Interviewer: The target is the chaperone NapD: MNICGCLAHVAPDHTSAAARVMKGTPGVEIHAETEDGRFVVVVEDTPTRLASETIMDLHQIPGVISLTLTYHHFEDLADAHPQPDAPSPTTSRRPTQ

The starting antibody Fv, numbered sequentially along each chain, is: VH: EVQLQQSGPELVKPGASVKMSCKASGYAFAFYSTHWVKQKPGQGLEWIGYIAELLGWTKYNEKFKGKATLTSDKSSSTAYMELSSLTSEDSAVYYCARGFAASYWGQGTLVTVSA VL: DIVMTQSPATLSVTPGDRVSLSCRASQSIDGDVHWYRQKSHESPRLLIKYASDLMSGIPSRFSGSGSGSDFTLSINSVEPEDVGVYYCQNSDDSSFTFGSGTKLEIK

In silico complex, binder last:
């Protein structure tokens, strides 16, 4: 089971709408939001969708400027320590309006 | 299994400070946030604030700014709350929870402020 | 801050009754309302998330509804184990305020 910590940056005029989409997305939890439109989100695998696929969906949300994988944790239950990830699989994207 | 184990009860004098802990297990603590909630005896729930463990970001209910200080230690998977300048109004049970709309709560820490 | 107003303050019922608990927000909020039950000497337990999403392990006699500023928790056949205080919580606009609670008790 994959658990990913992501930092999303959303255009100021899209933060409420983007937050609504993130809240409604299976496997996604918001754990912080700043006034300048940054979000800390946790993305987990679901029975029907991998965390990586969900992260790709989050990139498509209107107003999302960038989505950076900050942590990647595979919980095999034999090793619960978070590990630094390989280079982020995501790059910043131009927001769609 | 997800668990939040809180430190034991505290009996303290007015004007002192107290620091309580919330030890997490069974999840990747560093990615989540810990919310803190106050409940005075026989009364309702009152949100104090959260700390988002990843970057140490905090947000406080205005009522508790200057009263509560939230910190955490990712290496020990433990969130902390310190209450300062205690008065009898601070006598309560204090809960930690994983995020908002939380399925996982600590058992509560009773703080009693008595002269 | 968004104020969450719960009514009634106390509800005394007989097992088998259908009950509804009201929670009203001081302004229109999306479905960012969550319902908890707290039994005596226990931590709160989440029953319903986002107005209507029943949590795993919660009996199907519980349901939630509402939108805008008016939200309802319903229990279609109350059981003795349902005794406790019920709280609603807002999470809109990163404000996490609780309602004052509705005490459910058996006659």
């Amino acid at each position: 089971m994959n658990i990913c910590g992501c930092l999303a940056h959303v255009a100021p005029d899209h933060t409420s709408a983007a937050a609504r989409v993130m809240k409604g997305t299976p496997g996604v939890e918001i754990h912080a939001e700043t006034e300048d439109g940054r979000f800390v989100v946790v993305v987990e695998d679901t029975p029907t969708r991998l965390a990586s696929e969900t992260i790709m969906d989050l990139h498509q949300i209107p107003g999302v400027i960038s989505l950076t994988l900050t942590y990647h944790h595979f919980e095999d239950l034999a090793d619960a320590h978070p590990q630094p990830d390989a280079p982020s699989p995501t790059t910043s994207r131009r927001p769609t309006q | 299994e997800v668990q939040l184990q809180q430190s034991g009860p505290e009996l303290v004098k007015p004007g002192a400070s107290v620091k309580m802990s919330c030890k997490a297990s069974g999840y990747a603590f560093a990615f989540y946030s810990t919310h803190w909630v106050k409940q005075k005896p026989g009364q309702g729930l009152e949100w104090i604030g959260y700390i988002a463990e990843l970057l140490g970001w905090t947000k406080y209910n205005e009522k508790f700014k200057g009263k509560a200080t939230l910190t955490s230690d990712k290496s020990s998977s433990t969130a902390y709350m310190e209450l300062s300048s205690l008065t009898s109004e601070d006598s309560a049970v204090y809960y930690c929870a994983r995020g908002f709309a939380a399925s996982y709560w600590g058992q509560g820490t009773l703080v009693t402020v008595s002269a | 801050d968004i104020v969450m107003t719960q009514s009634p303050a106390t509800l005394s019922v007989t097992p088998g009754d259908r009950v509804s608990l009201s929670c009203r927000a001081s302004q229109s909020i999306d479905g960012d309302v969550h319902w908890y039950r707290q039994k005596s000497h226990e931590s709160p337990r989440l029953l319903i998330k986002y107005a209507s999403d029943l949590m795993s392990g919660i009996p199907s006699r519980f349901s939630g509804s509402g939108s805008g500023s008016d939200f309802t928790l319903s229990i279609n056949s109350v059981e003795p184990e349902d005794v406790g205080v019920y709280y609603c919580q807002n999470s809109d606009d990163s404000s996490f305020t609780f309602g004052s609670g509705t005490k459910l008790e058996i006659k």

Designer: Every structure and every effect on binding here is a computational prediction, not a measurement.

Interviewer: VH G99, in CDR-H3, just grazes target H31. Does G99Q cost us any binding?

Designer: Yes, predicted binding falls sharply. No reliable pose emerges, so I can only infer that glutamine crowds this spot.

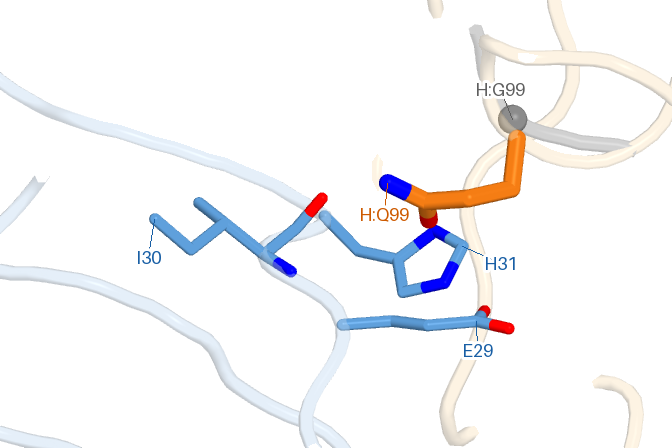
VH G99Q overlaid on the earlier pose near target E29, I30 and H31, with the old side chain gray, the new orange and target residues blue. In every panel, a dashed line is a polar contact in that particular model; the description keeps to bonds found in a majority of the models.

Interviewer: What would you anticipate from the shorter VH G99N at that same glycine?

Designer: A predicted decline, though less severe. The pose is again uncertain. The loop may need glycine's small size or backbone freedom.

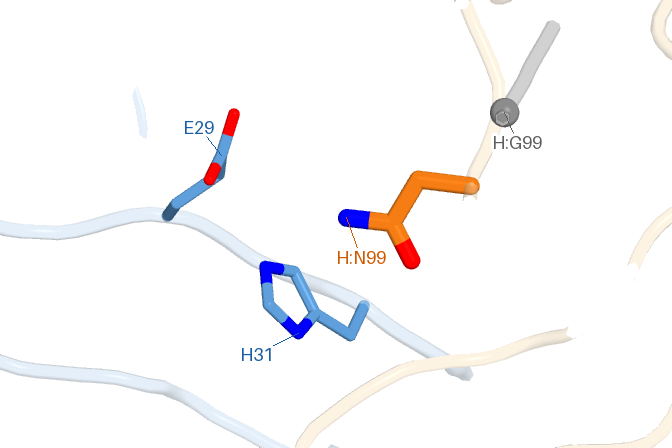
VH G99N near target E29 and H31.

Interviewer: VH L55, in CDR-H2, rests against target L7. Is L55I better, worse or the same?

Designer: Better, in the model, and it becomes the baseline. Isoleucine meets target V40 as the pose shifts. VH W57 trades target A32 and R38 for E35, and VH Y32 loses its hydrogen bond to target E44. Branching nearer the backbone may suit this hydrophobic patch.

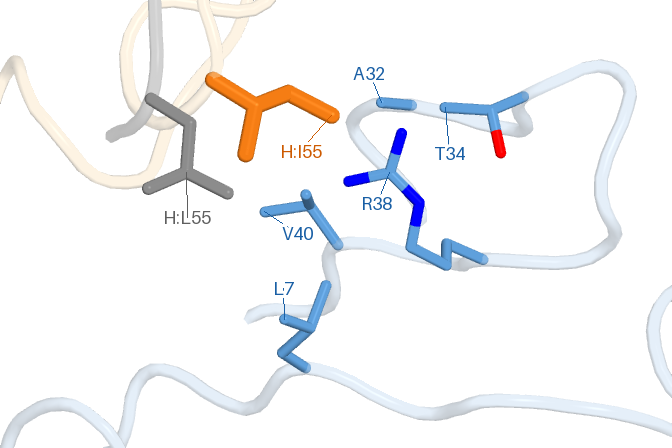
VH L55I among target L7, A32, T34, R38 and V40.

Interviewer: VH F29 has no steady contact, and VH G99 skims target H31. Do F29T and G99K together undermine the baseline?

Designer: Yes, predicted binding drops. Threonine makes no lasting contact, and lysine only brushes target E29, I30 and H31 in a shifted pose. Losing glycine is suspect, but either change could contribute.

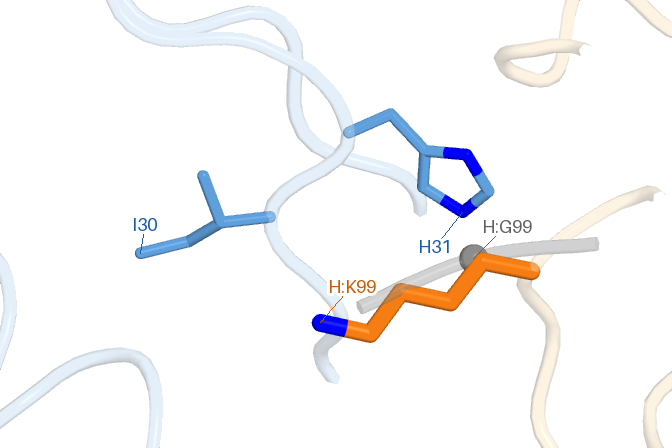
VH G99K beside target I30 and H31.

Interviewer: VH Y50 lies against target A32. Does Y50R, with G99L at the glycine by target H31, improve affinity?

Designer: No, predicted affinity drops steeply. Both new side chains make only glancing contact, the pose moves, and VH S33 loses a hydrogen bond and packing with target H31. Disturbing that anchor may explain it.

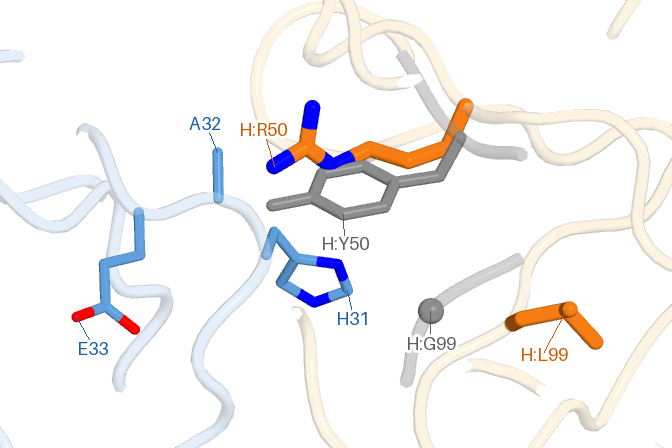
VH Y50R and G99L near target H31, A32 and E33.

Interviewer: VL S91 lightly touches target K23. Is VL S91G, paired with VH G99N by target H31, stronger or weaker?

Designer: Much weaker, by prediction, with no dependable pose. G99N already hurts alone, and S91G doesn't rescue it.

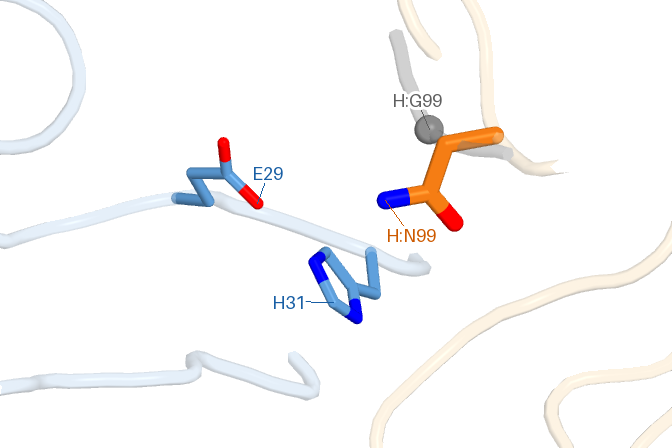
VH G99N near target E29 and H31.

Interviewer: VH F100, in CDR-H3, presses against target I30 and H31. Does F100I cost binding?

Designer: Yes, the computed loss is large. The pose shifts and isoleucine scarcely reaches target I30. It is hydrophobic too, but probably cannot replace the ring's broad, flat surface.

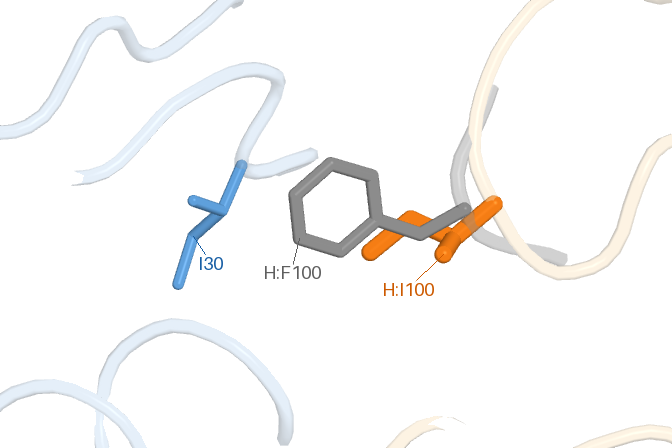
VH F100I near target I30, with the old binder overlaid on the new pose.

Interviewer: What would you expect from swapping that same ring for an acid, VH F100D?

Designer: A steep predicted decline. The pose moves, leaving only a faint touch on target I30. Like isoleucine, aspartate loses the packing on target H31, which again points to the missing ring.

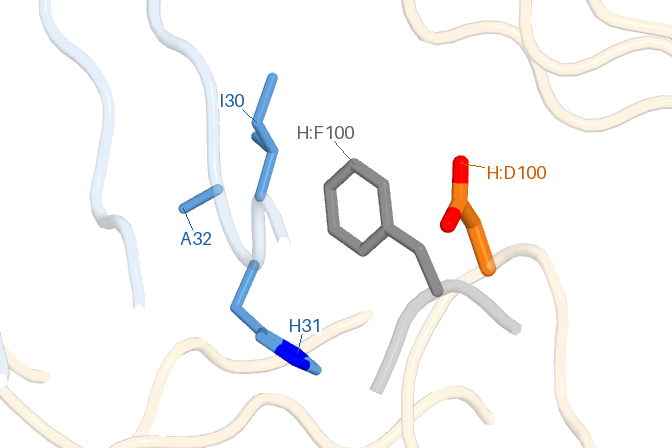
VH F100D near target I30, H31 and A32.

Interviewer: Neither VH A28 nor VH A102 has a steady contact. Is A28I with A102F better, worse or the same?

Designer: About the same in prediction, so the baseline stays. Isoleucine meets target H73, while phenylalanine finds no partner. VH F31 and F100 also gain packing, without evident benefit.

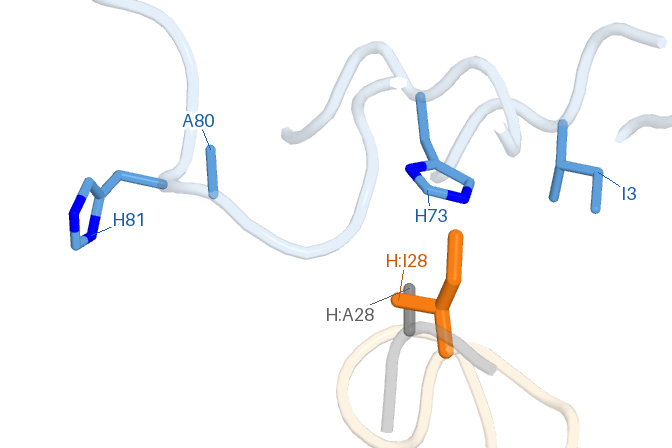
VH A28I near target I3, H73, A80 and H81.

Interviewer: VH A30 and VL G31 also lack steady contacts. Do VH A30S and VL G31N undermine the baseline?

Designer: No, they are predicted to build on it, and both are kept. Neither engages the target, but VH F31 gains packing on target C4, VH F100 on target A32, and VL D32 on target K23, while VL D30 loses its packing on target R20. The benefit may come through loop shape, and I can't credit either change alone.

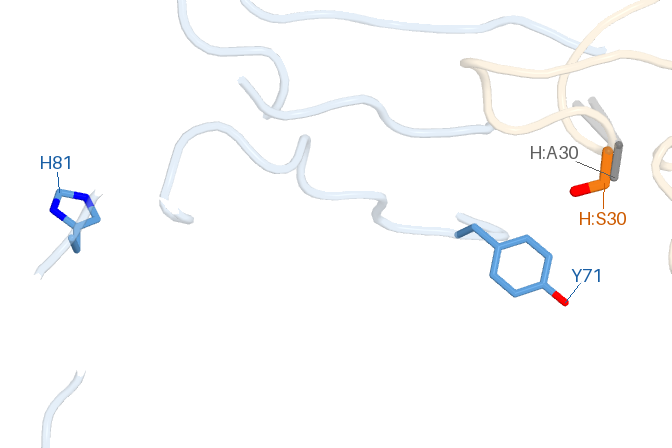
VH A30S near target Y71 and H81.

Interviewer: VH A52 grazes target H31 and A32. Does A52V improve affinity?

Designer: No, predicted affinity falls a long way, and no trustworthy pose remains. Two extra methyl groups may be too much so near the target strand.

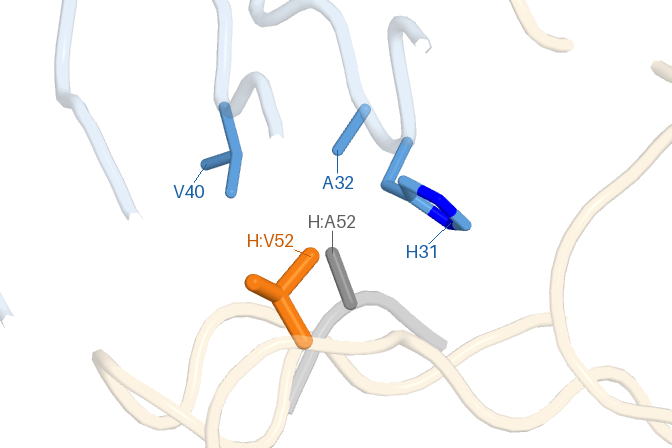
VH A52V near target H31, A32 and V40.

Interviewer: VH E53 has no steady contact, and VH I55 sits against target V40. Is E53Q with I55L stronger or weaker?

Designer: Weaker, as modelled. Neither new residue holds a contact. In the shifted pose, VH W57 trades target E35 for A32, R38 and V40, and VH Y50 loses its hydrogen bond to the target E33 backbone. That fits the earlier preference for isoleucine, though E53Q may contribute.

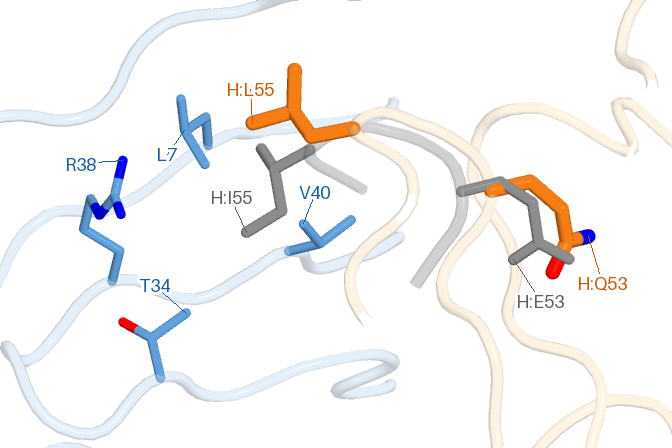
VH I55L and E53Q with target L7, T34, R38 and V40.

Interviewer: Back at VL S91, which skims target K23, does S91R cost binding?

Designer: Yes, heavily, in the prediction. Arginine still only brushes target K23, and VH F31 loses target C4 and G5. Bulk or positive charge beside that lysine could be responsible, though the contacts don't settle it.

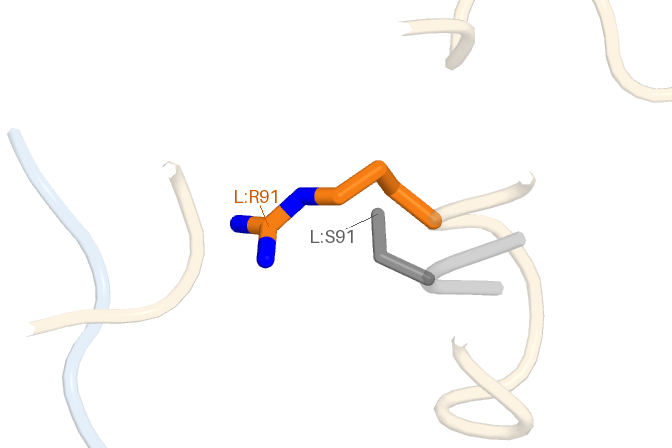
VL S91R, with no target residue close enough to be drawn.

Interviewer: VH Y32 leans on target H31 and V42, and VH R98 grazes target E29. What would you anticipate from Y32L with R98Y?

Designer: A large predicted decline. Leucine keeps target H31 but misses V42, and the new tyrosine has no steady contact. VH Y27 gains a hydrogen bond to target E44, which isn't enough. Losing either the ring or the positive charge near target E29 could matter.

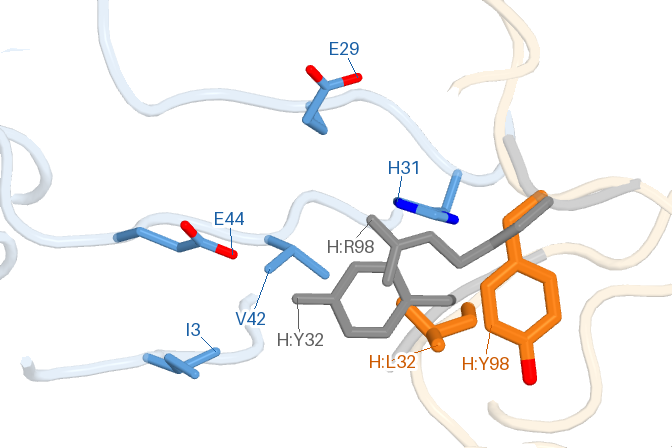
VH Y32L and R98Y with target I3, E29, H31, V42 and E44.

Interviewer: VH A28 and VL S95 have no steady contacts. Is VH A28I with VL S95R better, worse or the same?

Designer: Better, by prediction, and this is the new baseline. Isoleucine brushes target I3, F74 and L77, while arginine makes no steady contact. VH Y32 regains its hydrogen bond to target E44, though VH Y50 loses its bond to target E33. Extra hydrophobic cover may help, but A28I brought no gain alongside VH A102F, so the credit stays with the pair.

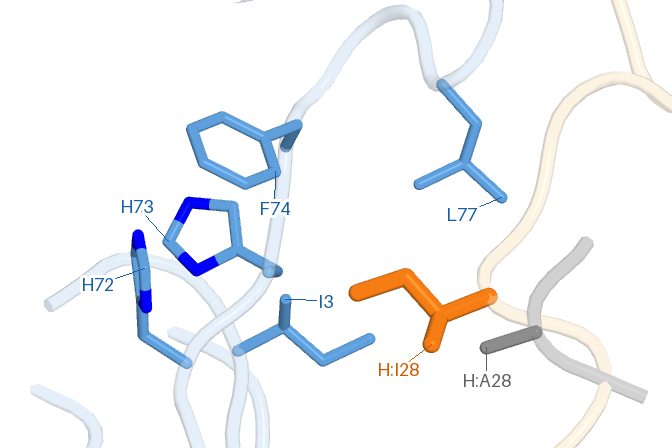
VH A28I near target I3, H72, H73, F74 and L77.

Interviewer: VH W57 covers target T34 and E35, while VL D93 has no steady contact. Do VH W57Y and VL D93L undermine the baseline?

Designer: No, predicted binding keeps pace, and the baseline stays. Tyrosine retains both contacts, adds target E33 and hydrogen-bonds to target E35; leucine finds no partner. VH Y50 recovers its bond to target E33 while VH Y32 loses its bond to target E44, so gains and losses may cancel.

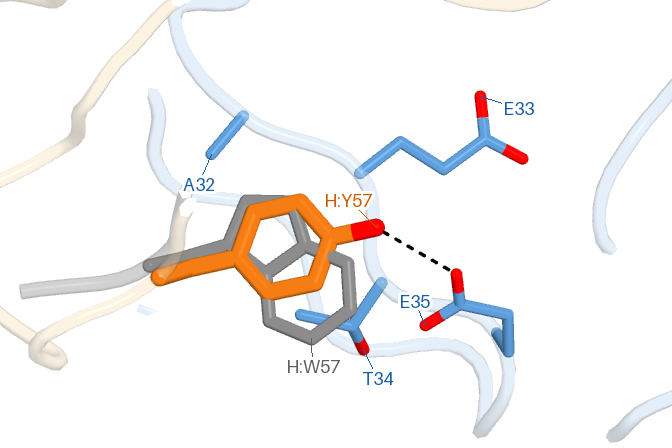
VH W57Y beside target A32, E33, T34 and E35.

Interviewer: Which design comes out best overall?

Designer: The one carrying VH A28I, A30S and L55I with VL G31N and S95R. It has a confidently modelled interface and is predicted to bind far better than the start: VH: EVQLQQSGPELVKPGASVKMSCKASGYIFSFYSTHWVKQKPGQGLEWIGYIAELIGWTKYNEKFKGKATLTSDKSSSTAYMELSSLTSEDSAVYYCARGFAASYWGQGTLVTVSA VL: DIVMTQSPATLSVTPGDRVSLSCRASQSIDNDVHWYRQKSHESPRLLIKYASDLMSGIPSRFSGSGSGSDFTLSINSVEPEDVGVYYCQNSDDSRFTFGSGTKLEIK

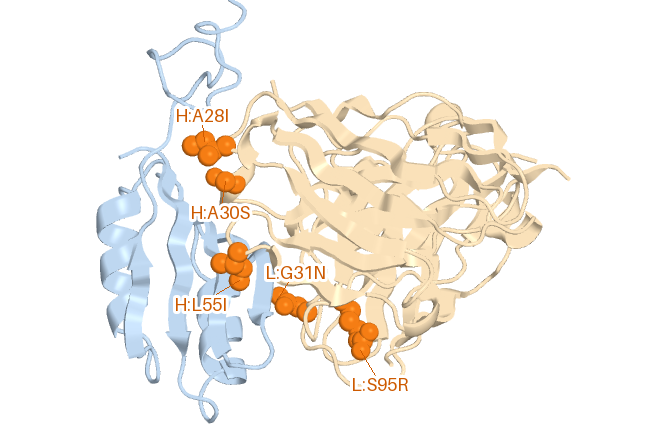
The final complex, with the target pale blue, the binder pale orange and side chains that differ from the start as orange spheres.

Interviewer: What does this target want from a binder?

Designer: The predictions favor a close fit around target H31, with hydrogen bonds from VH S33 and aromatic packing from VH Y32 and F100. VH Y32 also reaches target V42 and E44. Hydrophobic side chains cover the surrounding surface: VH F31 on target I3, C4, G5 and Y71, VH Y50 on target A32, VH L54 on target V40 and T70, and VH I55, preferred over leucine, on target L7 and V40. Either tryptophan or tyrosine seems acceptable at VH 57, by target T34 and E35. Acidic VL D32 forms a salt bridge with target K23.

The predictions argue against enlarging VH G99 or A52, removing the VH F100 ring, or putting arginine at VL 91. They favor keeping that core intact and making modest changes around its edges.